# Side-chain substitutions in a minibinder against a bacterial cupin

The target is a bacterial cupin type-2 domain-containing protein, possibly a single domain of it. Its binding site consists largely of loops, bordered by short helical stretches.

Target sequence: MNVKFEHDPKVIAREGMMFKLEDGLEYPETKNVPGLPAGTGKRRMIACPPTGARLVGVHAGTLKPGEETVLHSHPLSEEVIVFVKGTGEITLGNKVHEFKPGYVLYAPPGVPHGKIRVTGNEEVLAIGTQAPADTRMYRIAGYDF

The starting binder is a helical protein of 63 residues: SEKEFEEFVEEIRELLEEGDFKAAYEVLLEMLRKSYEIDRKKFHKYLTEVQELWEEALEKKNQ

Folding the sequences together gives this model.
């Protein structure tokens, strides 16, 4: 799969980069990746191994009303999710939490999270960071990194 | 060196086979701490190998 990325990951790895979210690699929403959320919504991979990062993986997700993500976990990675736009609910462990802009979720390694739902009229935008990056998703999606 | 990273992965494999996830995680932390000592693509190769070993070990634990 050829996802256009107009920047050199080697340069980013050496010098860093200021990303706009639209600069990221678009994750194929039709591809079911084991161990990662399948379903609806769109994801972009921002600062991550395919784009030059060494340890972290940063991604942005958008979710429209009526769309939902699935519950998942990362056995080796912590994840932090910053909620930027919209209102909704997310499952963390065995509890459902409401979120709105400015909320931050922390998931320890192995703790399930997901089932994100939009509860307002606005599209949800959330930014997730994994440390270390869960590189299984990039390998399965066929990115060269 | 690549040899050092191959040794990290093998030690993790052995500890996971013994069911010692805590010790395996401590080796992983040391591997991550040294990530800048090798080429980025090679580091990610080793990290992916560890993640696959970990997934396999967890699947066996759940059988």
């Amino acid at each position: 799969m050829n996802v256009k990325f107009e920047h050199d990951p080697k340069v980013i790895a050496r010098e860093g980069m200021m990303f706009k979210l639209e600069d990221g690699l678009e994750y194929p929403e039709t591809k079911n990746v084991p161990g990662l959320p399948a379903g609806t919504g769109k994801r972009r991979m921002i600062a991550c191994p395919p784009t030059g990062a060494r340890l972290v993986g940063v991604h942005a997700g958008t979710l429209k009303p009526g769309e939902e993500t699935v519950l998942h976990s990362h056995p080796l990675s912590e994840e932090v999710i910053v909620f930027v736009k919209g209102t909704g609910e997310i499952t963390l462990g065995n509890k459902v939490h409401e979120f709105k802009p400015g909320y931050v979720l922390y998931a320890p390694p192995g703790v399930p999270h997901g089932k994100i739902r939009v509860t307002g009229n606005e599209e949800v935008l959330a930014i997730g960071t994994q440390a270390p990056a869960d590189t299984r998703m990039y390998r399965i999606a066929g990115y060269d990194f | 060196s690549e040899k050092e990273f191959e040794e990290f992965v093998e030690e993790i494999r052995e500890l996971l086979e013994e069911g010692d996830f805590k010790a395996a995680y401590e080796v992983l932390l040391e591997m991550l701490r040294k990530s800048y000592e090798i080429d980025r693509k090679k580091f990610h190769k080793y990290l992916t190998e560890v993640q696959e070993l970990w997934e396999e070990a967890l699947e066996k634990k759940n059988q």

The site includes the target's Pro49 to Leu55, Pro75 and Leu76, Pro132 to Arg139, and Asp144 and Phe145. The binder meets it with its second and third helices and the loop between them. All structures and binding outcomes here are computed predictions, with no affinity measurements behind them. Each mutant is made from the running best, initially the starting binder, and compared with it. Substituted residues always belong to the binder.

## Lysine in place of Thr48, aspartate in place of Glu52

In the third helix, Thr48 hydrogen-bonds to target Thr135 and rests against Arg139, while Glu52 has no steady partner. Binding after these substitutions is predicted to be much weaker, and no reliable pose emerges. Lysine may be repelled by target Arg139, although the aspartate could also contribute.

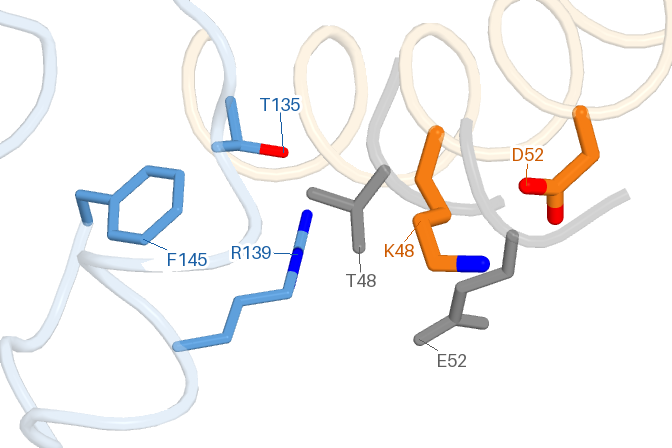
Substitutions at 48 and 52 near target Thr135, Arg139 and Phe145, with old side chains gray, new ones orange and target residues blue. The close-ups each come from a single predicted structure, whose polar contacts are dashed; some don't hold up in repeat predictions, and the text doesn't count them.

## Arginine in place of Gln51

Gln51, in the third helix, touches target Leu76, Asp134 and Arg136, and hydrogen-bonds to Thr135 and the backbone of Ala133, Thr135 and Arg136. In the arginine variant, the predicted bond with the target is far weaker than in the running best. The model cannot place it confidently. A long, positive side chain probably disrupts that network and sits poorly beside target Arg136.

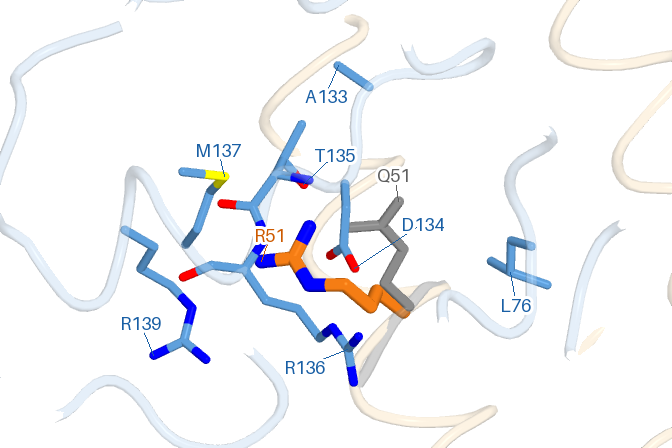
Arginine in place of Gln51, laid onto the earlier pose, with target Leu76 and Ala133 to Arg136.

## Tyrosine in place of His44

His44, in the third helix, lies against target Pro49, Arg54 and Phe145 and hydrogen-bonds to the backbone of Ala53 and Arg54. The tyrosine mutant is expected to bind less avidly than the running best. Its position on the target is uncertain, but the larger ring presumably cannot reproduce the hydrogen bonds of histidine's nitrogens.

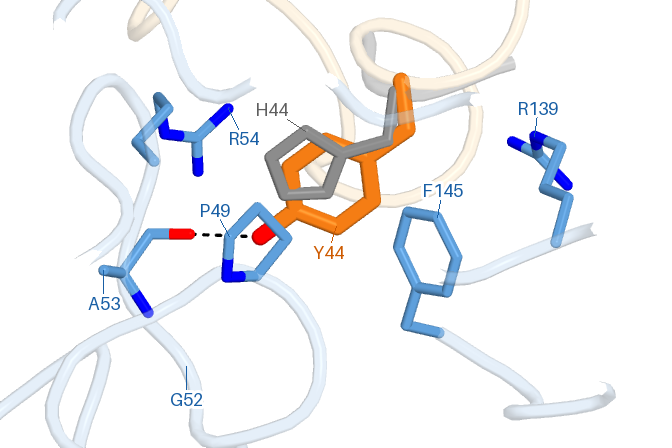
Tyrosine in place of His44, with target Pro49, Ala53, Arg54 and Phe145.

## Isoleucine in place of Leu32, glutamate in place of Leu47

Leu32, in the second helix, contacts target Pro132, and Leu47, in the third, contacts Thr135. Predicted binding after these substitutions is much weaker, without a dependable pose. Burying glutamate's charge seems the likelier cost, though isoleucine's branching may also disturb the fit. The starting binder remains the running best.

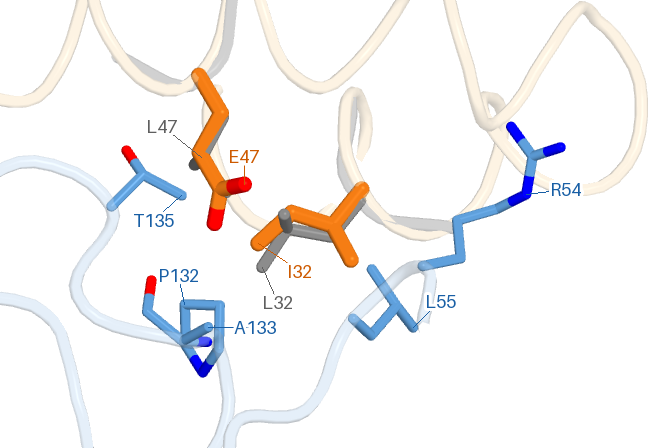
Substitutions at 32 and 47, laid onto the earlier pose, with target Pro132 and Thr135.

## Leucine in place of Ile38, tyrosine in place of Gln51

The backbone of loop residue Ile38 hydrogen-bonds to target Arg54, while Gln51 engages Leu76 and Ala133 to Arg136. In this variant, the modelled bond with the target is stronger than in the running best, and both substitutions are carried forward.

Leu38 keeps the backbone bond. Tyr51 lies against target Pro75, Leu76, Ala133, Asp134 and Arg136, and hydrogen-bonds to Ser77 and the backbone of Pro132 and Ala133. A broad ring with a polar tip plausibly suits this mixed surface, even though binder Leu32 and Leu47 lose their contacts. Neither substitution is tested alone here.

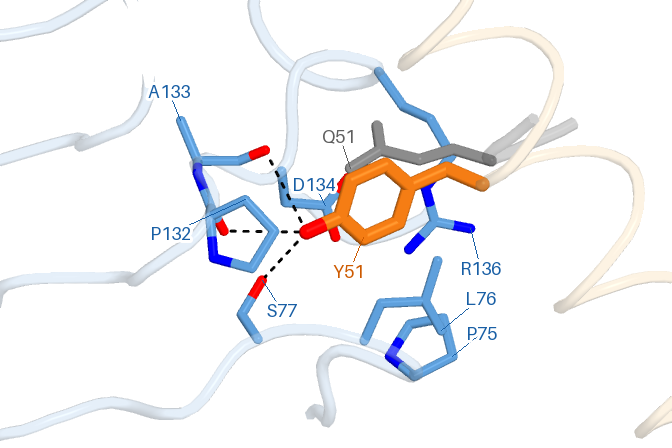
Tyrosine in place of Gln51, with target Pro75, Leu76, Ser77 and Arg136.

## Arginine in place of Tyr51

Tyr51 spans the target loops carrying Leu76 and Asp134. The arginine mutant is predicted to bind far less avidly than the running best. Again no convincing pose is found, suggesting that this space beside target Arg136 tolerates a bulky ring but not a positive charge.

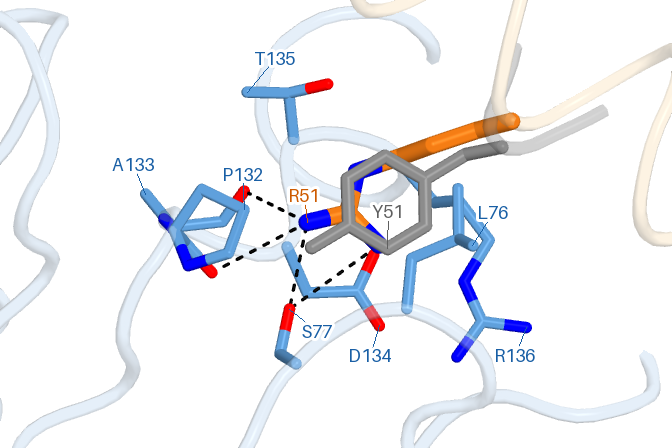
Arginine in place of Tyr51, with target Leu76, Ser77, Asp134 and Arg136.

## Arginine in place of Tyr36, alanine in place of Glu55

Tyr36, in the second helix, leans on target Arg54, and Glu55, in the third, forms a salt bridge with Arg136. Binding after these substitutions is computed to be stronger, and this mutant becomes the running best.

The local contacts do not explain the gain: Arg36 brings a like charge near target Arg54, and Ala55 only grazes Arg136. Elsewhere, Tyr51 loses its bonds to the target backbone, but Leu32 and Leu47 regain target Pro132 and Thr135, so the helices may be better seated.

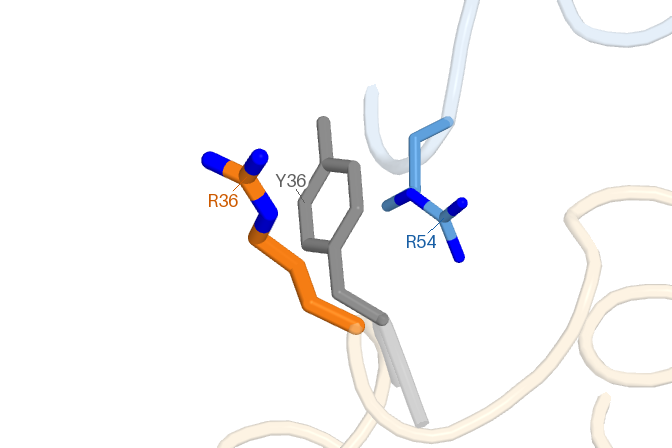
Arginine in place of Tyr36, with target Arg54.

## Phenylalanine in place of Leu28

Leu28, in the second helix, touches target Leu76. In the phenylalanine variant, the predicted bond with the target is stronger than in the running best, and the substitution is kept. The ring reaches both Leu76 and Pro132 of the target, while binder Tyr25 gains contact with Leu76 and binder Trp54 with Pro75. The larger side chain probably fills out this nonpolar patch.

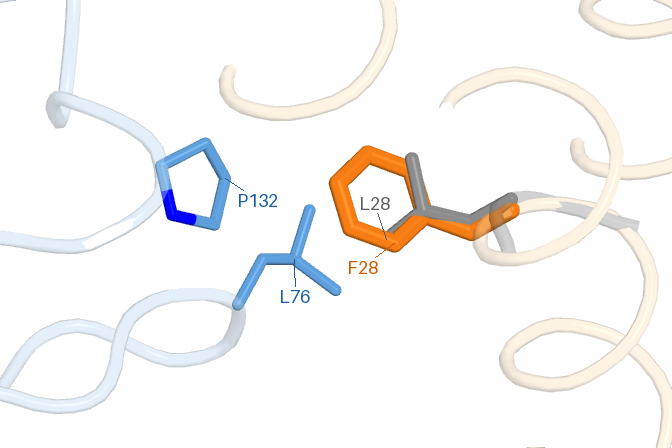
Phenylalanine in place of Leu28, with target Leu76 and Pro132.

## Lysine in place of Arg40, tyrosine in place of Phe43

Early in the third helix, Arg40 hydrogen-bonds to the backbone of target Pro49 and touches Ala13, Gly52 and Arg54, while Phe43 rests on Leu55. This mutant is expected to bind less avidly than the running best. Lys40 keeps the hydrogen bond but leaves target Ala13 and Arg54, and Tyr43 stays on Leu55. Binder His44 loses its bond to target Ala53, and Phe28 its contact with Pro132. Either substitution could be responsible.

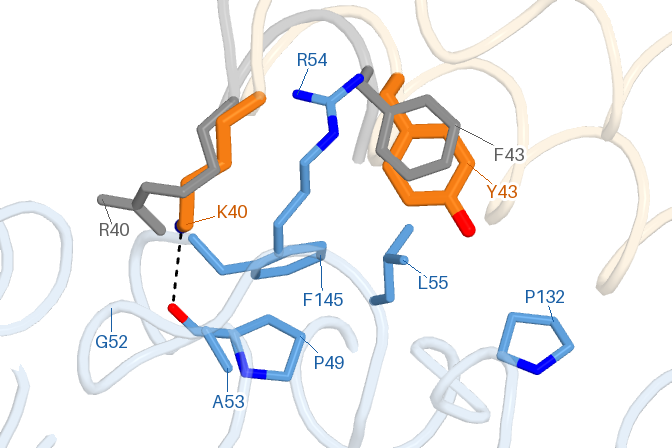
Substitutions at 40 and 43, with target Pro49, Gly52, Arg54 and Leu55.

## Leucine in place of Val50

Val50, in the third helix, only brushes target Leu76. Binding after the substitution is predicted to be weaker. Leucine makes no better contact, and binder Leu58 parts from target Pro75, so the added bulk may shift the helix without adding useful surface.

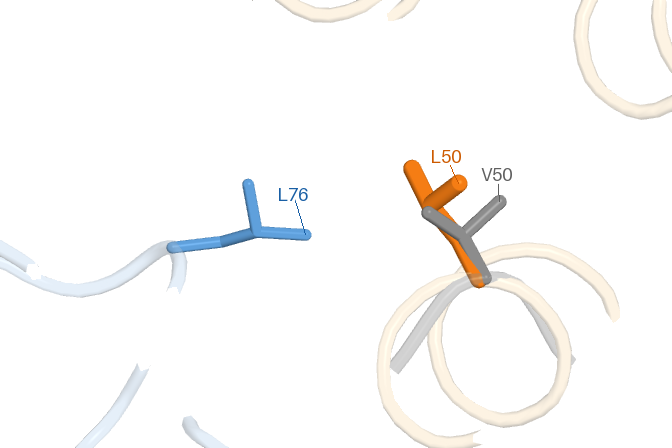
Leucine in place of Val50, with target Leu76.

## Glutamate in place of Ser35, leucine in place of Lys41

The backbone of Ser35, in the second helix, hydrogen-bonds to target Arg54. Lys41, in the third, forms a salt bridge with Asp144 and touches Phe145. In this variant, the computed bond with the target is weaker than in the running best. Glu35 keeps the backbone bond and adds a salt bridge to target Arg54, but Leu41 loses Asp144 and scarcely reaches Phe145. The new charge pair apparently fails to repay that loss.

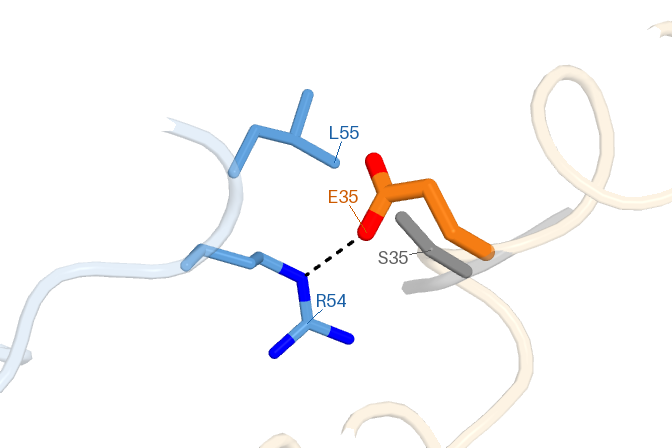
Glutamate in place of Ser35, with target Arg54 and Leu55.

## Tyrosine in place of Phe43, glutamate in place of Tyr51

Phe43 contacts target Leu55, while Tyr51 covers Pro75, Leu76, Asp134 and Arg136 and hydrogen-bonds to Ser77. This mutant is predicted to bind far less avidly than the running best. Glu51 forms hydrogen bonds around target Thr135, but abandons Pro75 and Ser77 and brings a negative charge near Asp134. Tyr43 remains on target Leu55 and may share responsibility.

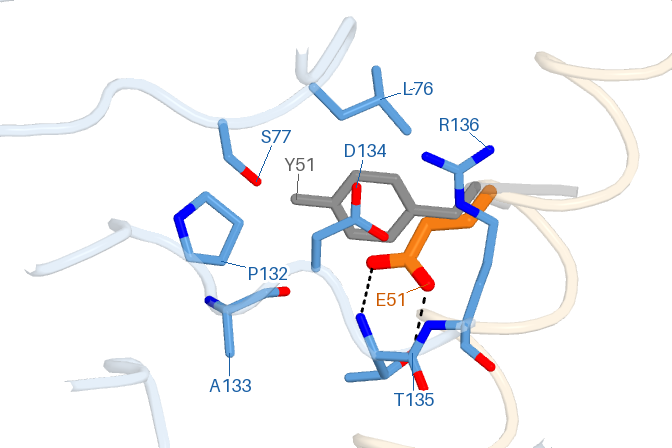
Glutamate in place of Tyr51, with target Leu76, Ser77, Asp134 and Thr135.

## Isoleucine in place of Leu38

Leu38 reaches target Arg54 through its backbone alone. Modelled binding after this return to the starting residue is stronger, and the mutant becomes the running best. The backbone bond persists, while Tyr51 gains contact with target His74 and a hydrogen bond to the Leu76 backbone. The effect is probably indirect, through the shape of the binder's loop, and hints that tyrosine drove the earlier paired gain.

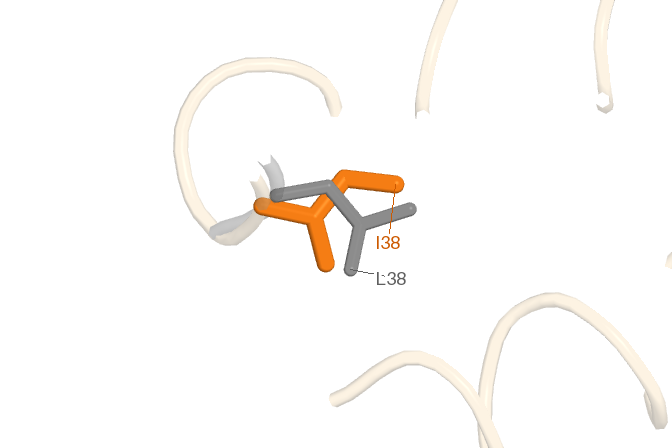
Isoleucine in place of Leu38, with no target residue close enough to be drawn.

## Glutamate in place of Arg40, glutamine in place of Leu58

Arg40 bonds to the backbone of target Pro49 and touches Gly52 and Arg54, while Leu58, late in the third helix, rests on Pro75. In this variant, the predicted bond with the target is much weaker than in the running best. Glu40 retains only target Arg54, Gln58 hardly meets Pro75, and Ile38 loses its backbone bond. Both ends of the helix seem to loosen, so the cost cannot be assigned to one.

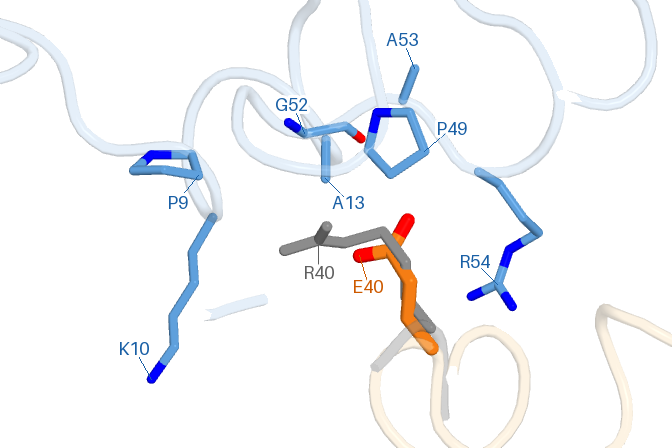
Glutamate in place of Arg40, with target Pro49, Gly52 and Arg54.

## Isoleucine in place of Lys41

Lys41 pairs with target Asp144 and lies against Phe145. The isoleucine mutant is expected to bind less avidly than the running best. It keeps contact with Phe145 but cannot form the salt bridge. Together with the earlier leucine, this suggests that the charge matters here.

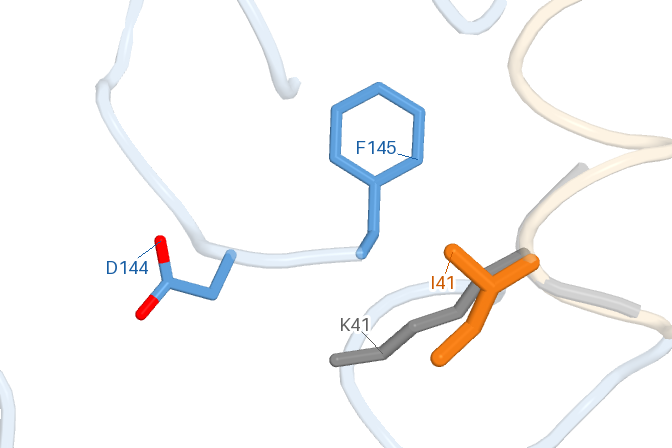
Isoleucine in place of Lys41, with target Asp144 and Phe145.

## Tyrosine in place of Phe43

Phe43 sits against target Leu55. Binding after this substitution alone is predicted to be much weaker. Tyr43 touches target Leu55 and Arg54, but Leu47 loses Thr135, and Tyr51 loses His74 and its bond to the Leu76 backbone. The hydroxyl, which finds no hydrogen-bond partner on the target, may displace the helix. It could also have hurt both earlier mutants that carried it.

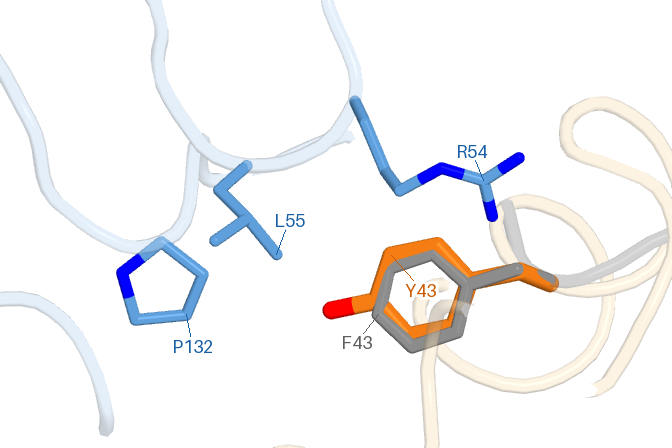
Tyrosine in place of Phe43, with target Arg54, Leu55 and Pro132.

## Threonine in place of Arg40, histidine in place of Thr48

Arg40 reaches the backbone of target Pro49, and Thr48 hydrogen-bonds to Thr135. In this variant, the computed bond with the target is far weaker than in the running best. Thr40 bonds to target Arg54 but loses Pro49 and Gly52. His48 keeps the Thr135 bond and presses against Arg136 and Arg139. Lost reach at 40 and crowding at 48 are both plausible causes.

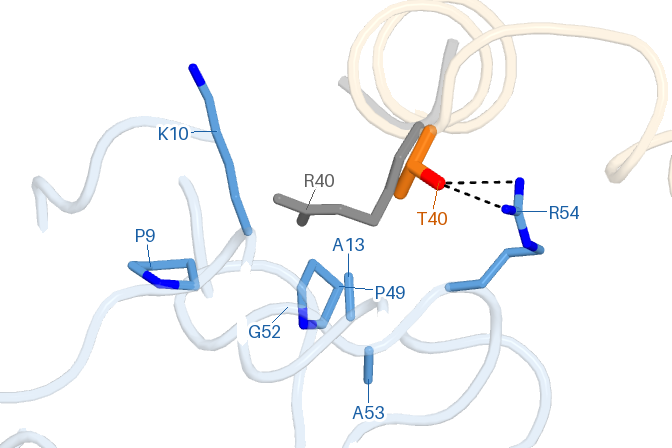
Threonine in place of Arg40, with target Pro49, Gly52 and Arg54.

## What the target wants from a binder

The best design overall is the mutant that restores Ile38: SEKEFEEFVEEIRELLEEGDFKAAYEVFLEMLRKSREIDRKKFHKYLTEVYELWAEALEKKNQ

It differs from the start by Phe28, Arg36, Tyr51 and Ala55, and is predicted to bind far more strongly, with a confidently modelled interface.

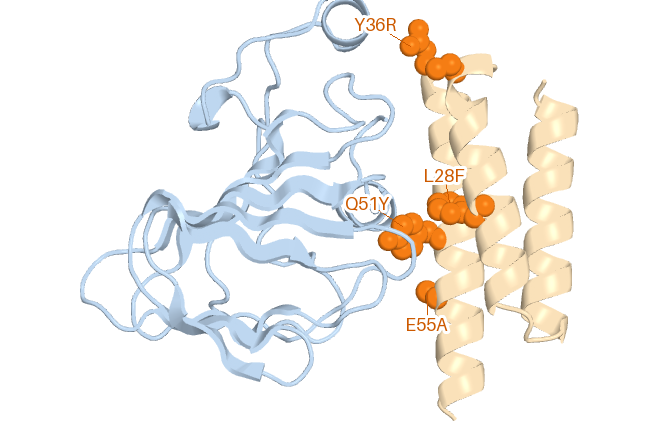
The final complex, with the target pale blue, the binder pale orange and side chains that differ from the start as orange spheres.

The predictions favor nonpolar cover over target Pro75, Leu76 and Pro132, supplied by binder Tyr25, Phe28, Leu32, Leu47, Trp54 and Leu58. At binder position 51 they favor tyrosine, a neutral ring that bridges two loops and hydrogen-bonds to target Ser77.

Around target Pro49 to Leu55, the favored binder residues are His44 for its hydrogen bonds, phenylalanine at 43 and isoleucine in the loop at 38. Lysine at 41 supplies the salt bridge to target Asp144. The long Arg40 and small Thr48 also seem worth keeping, although they were only replaced in pairs. The salt bridge from binder position 55 appears dispensable.

The predictions argue against arginine at binder position 51, tyrosine at 43 or 44, leucine at 50 and a nonpolar residue at 41. Less certainly, they discourage a negative charge at 47 or 51.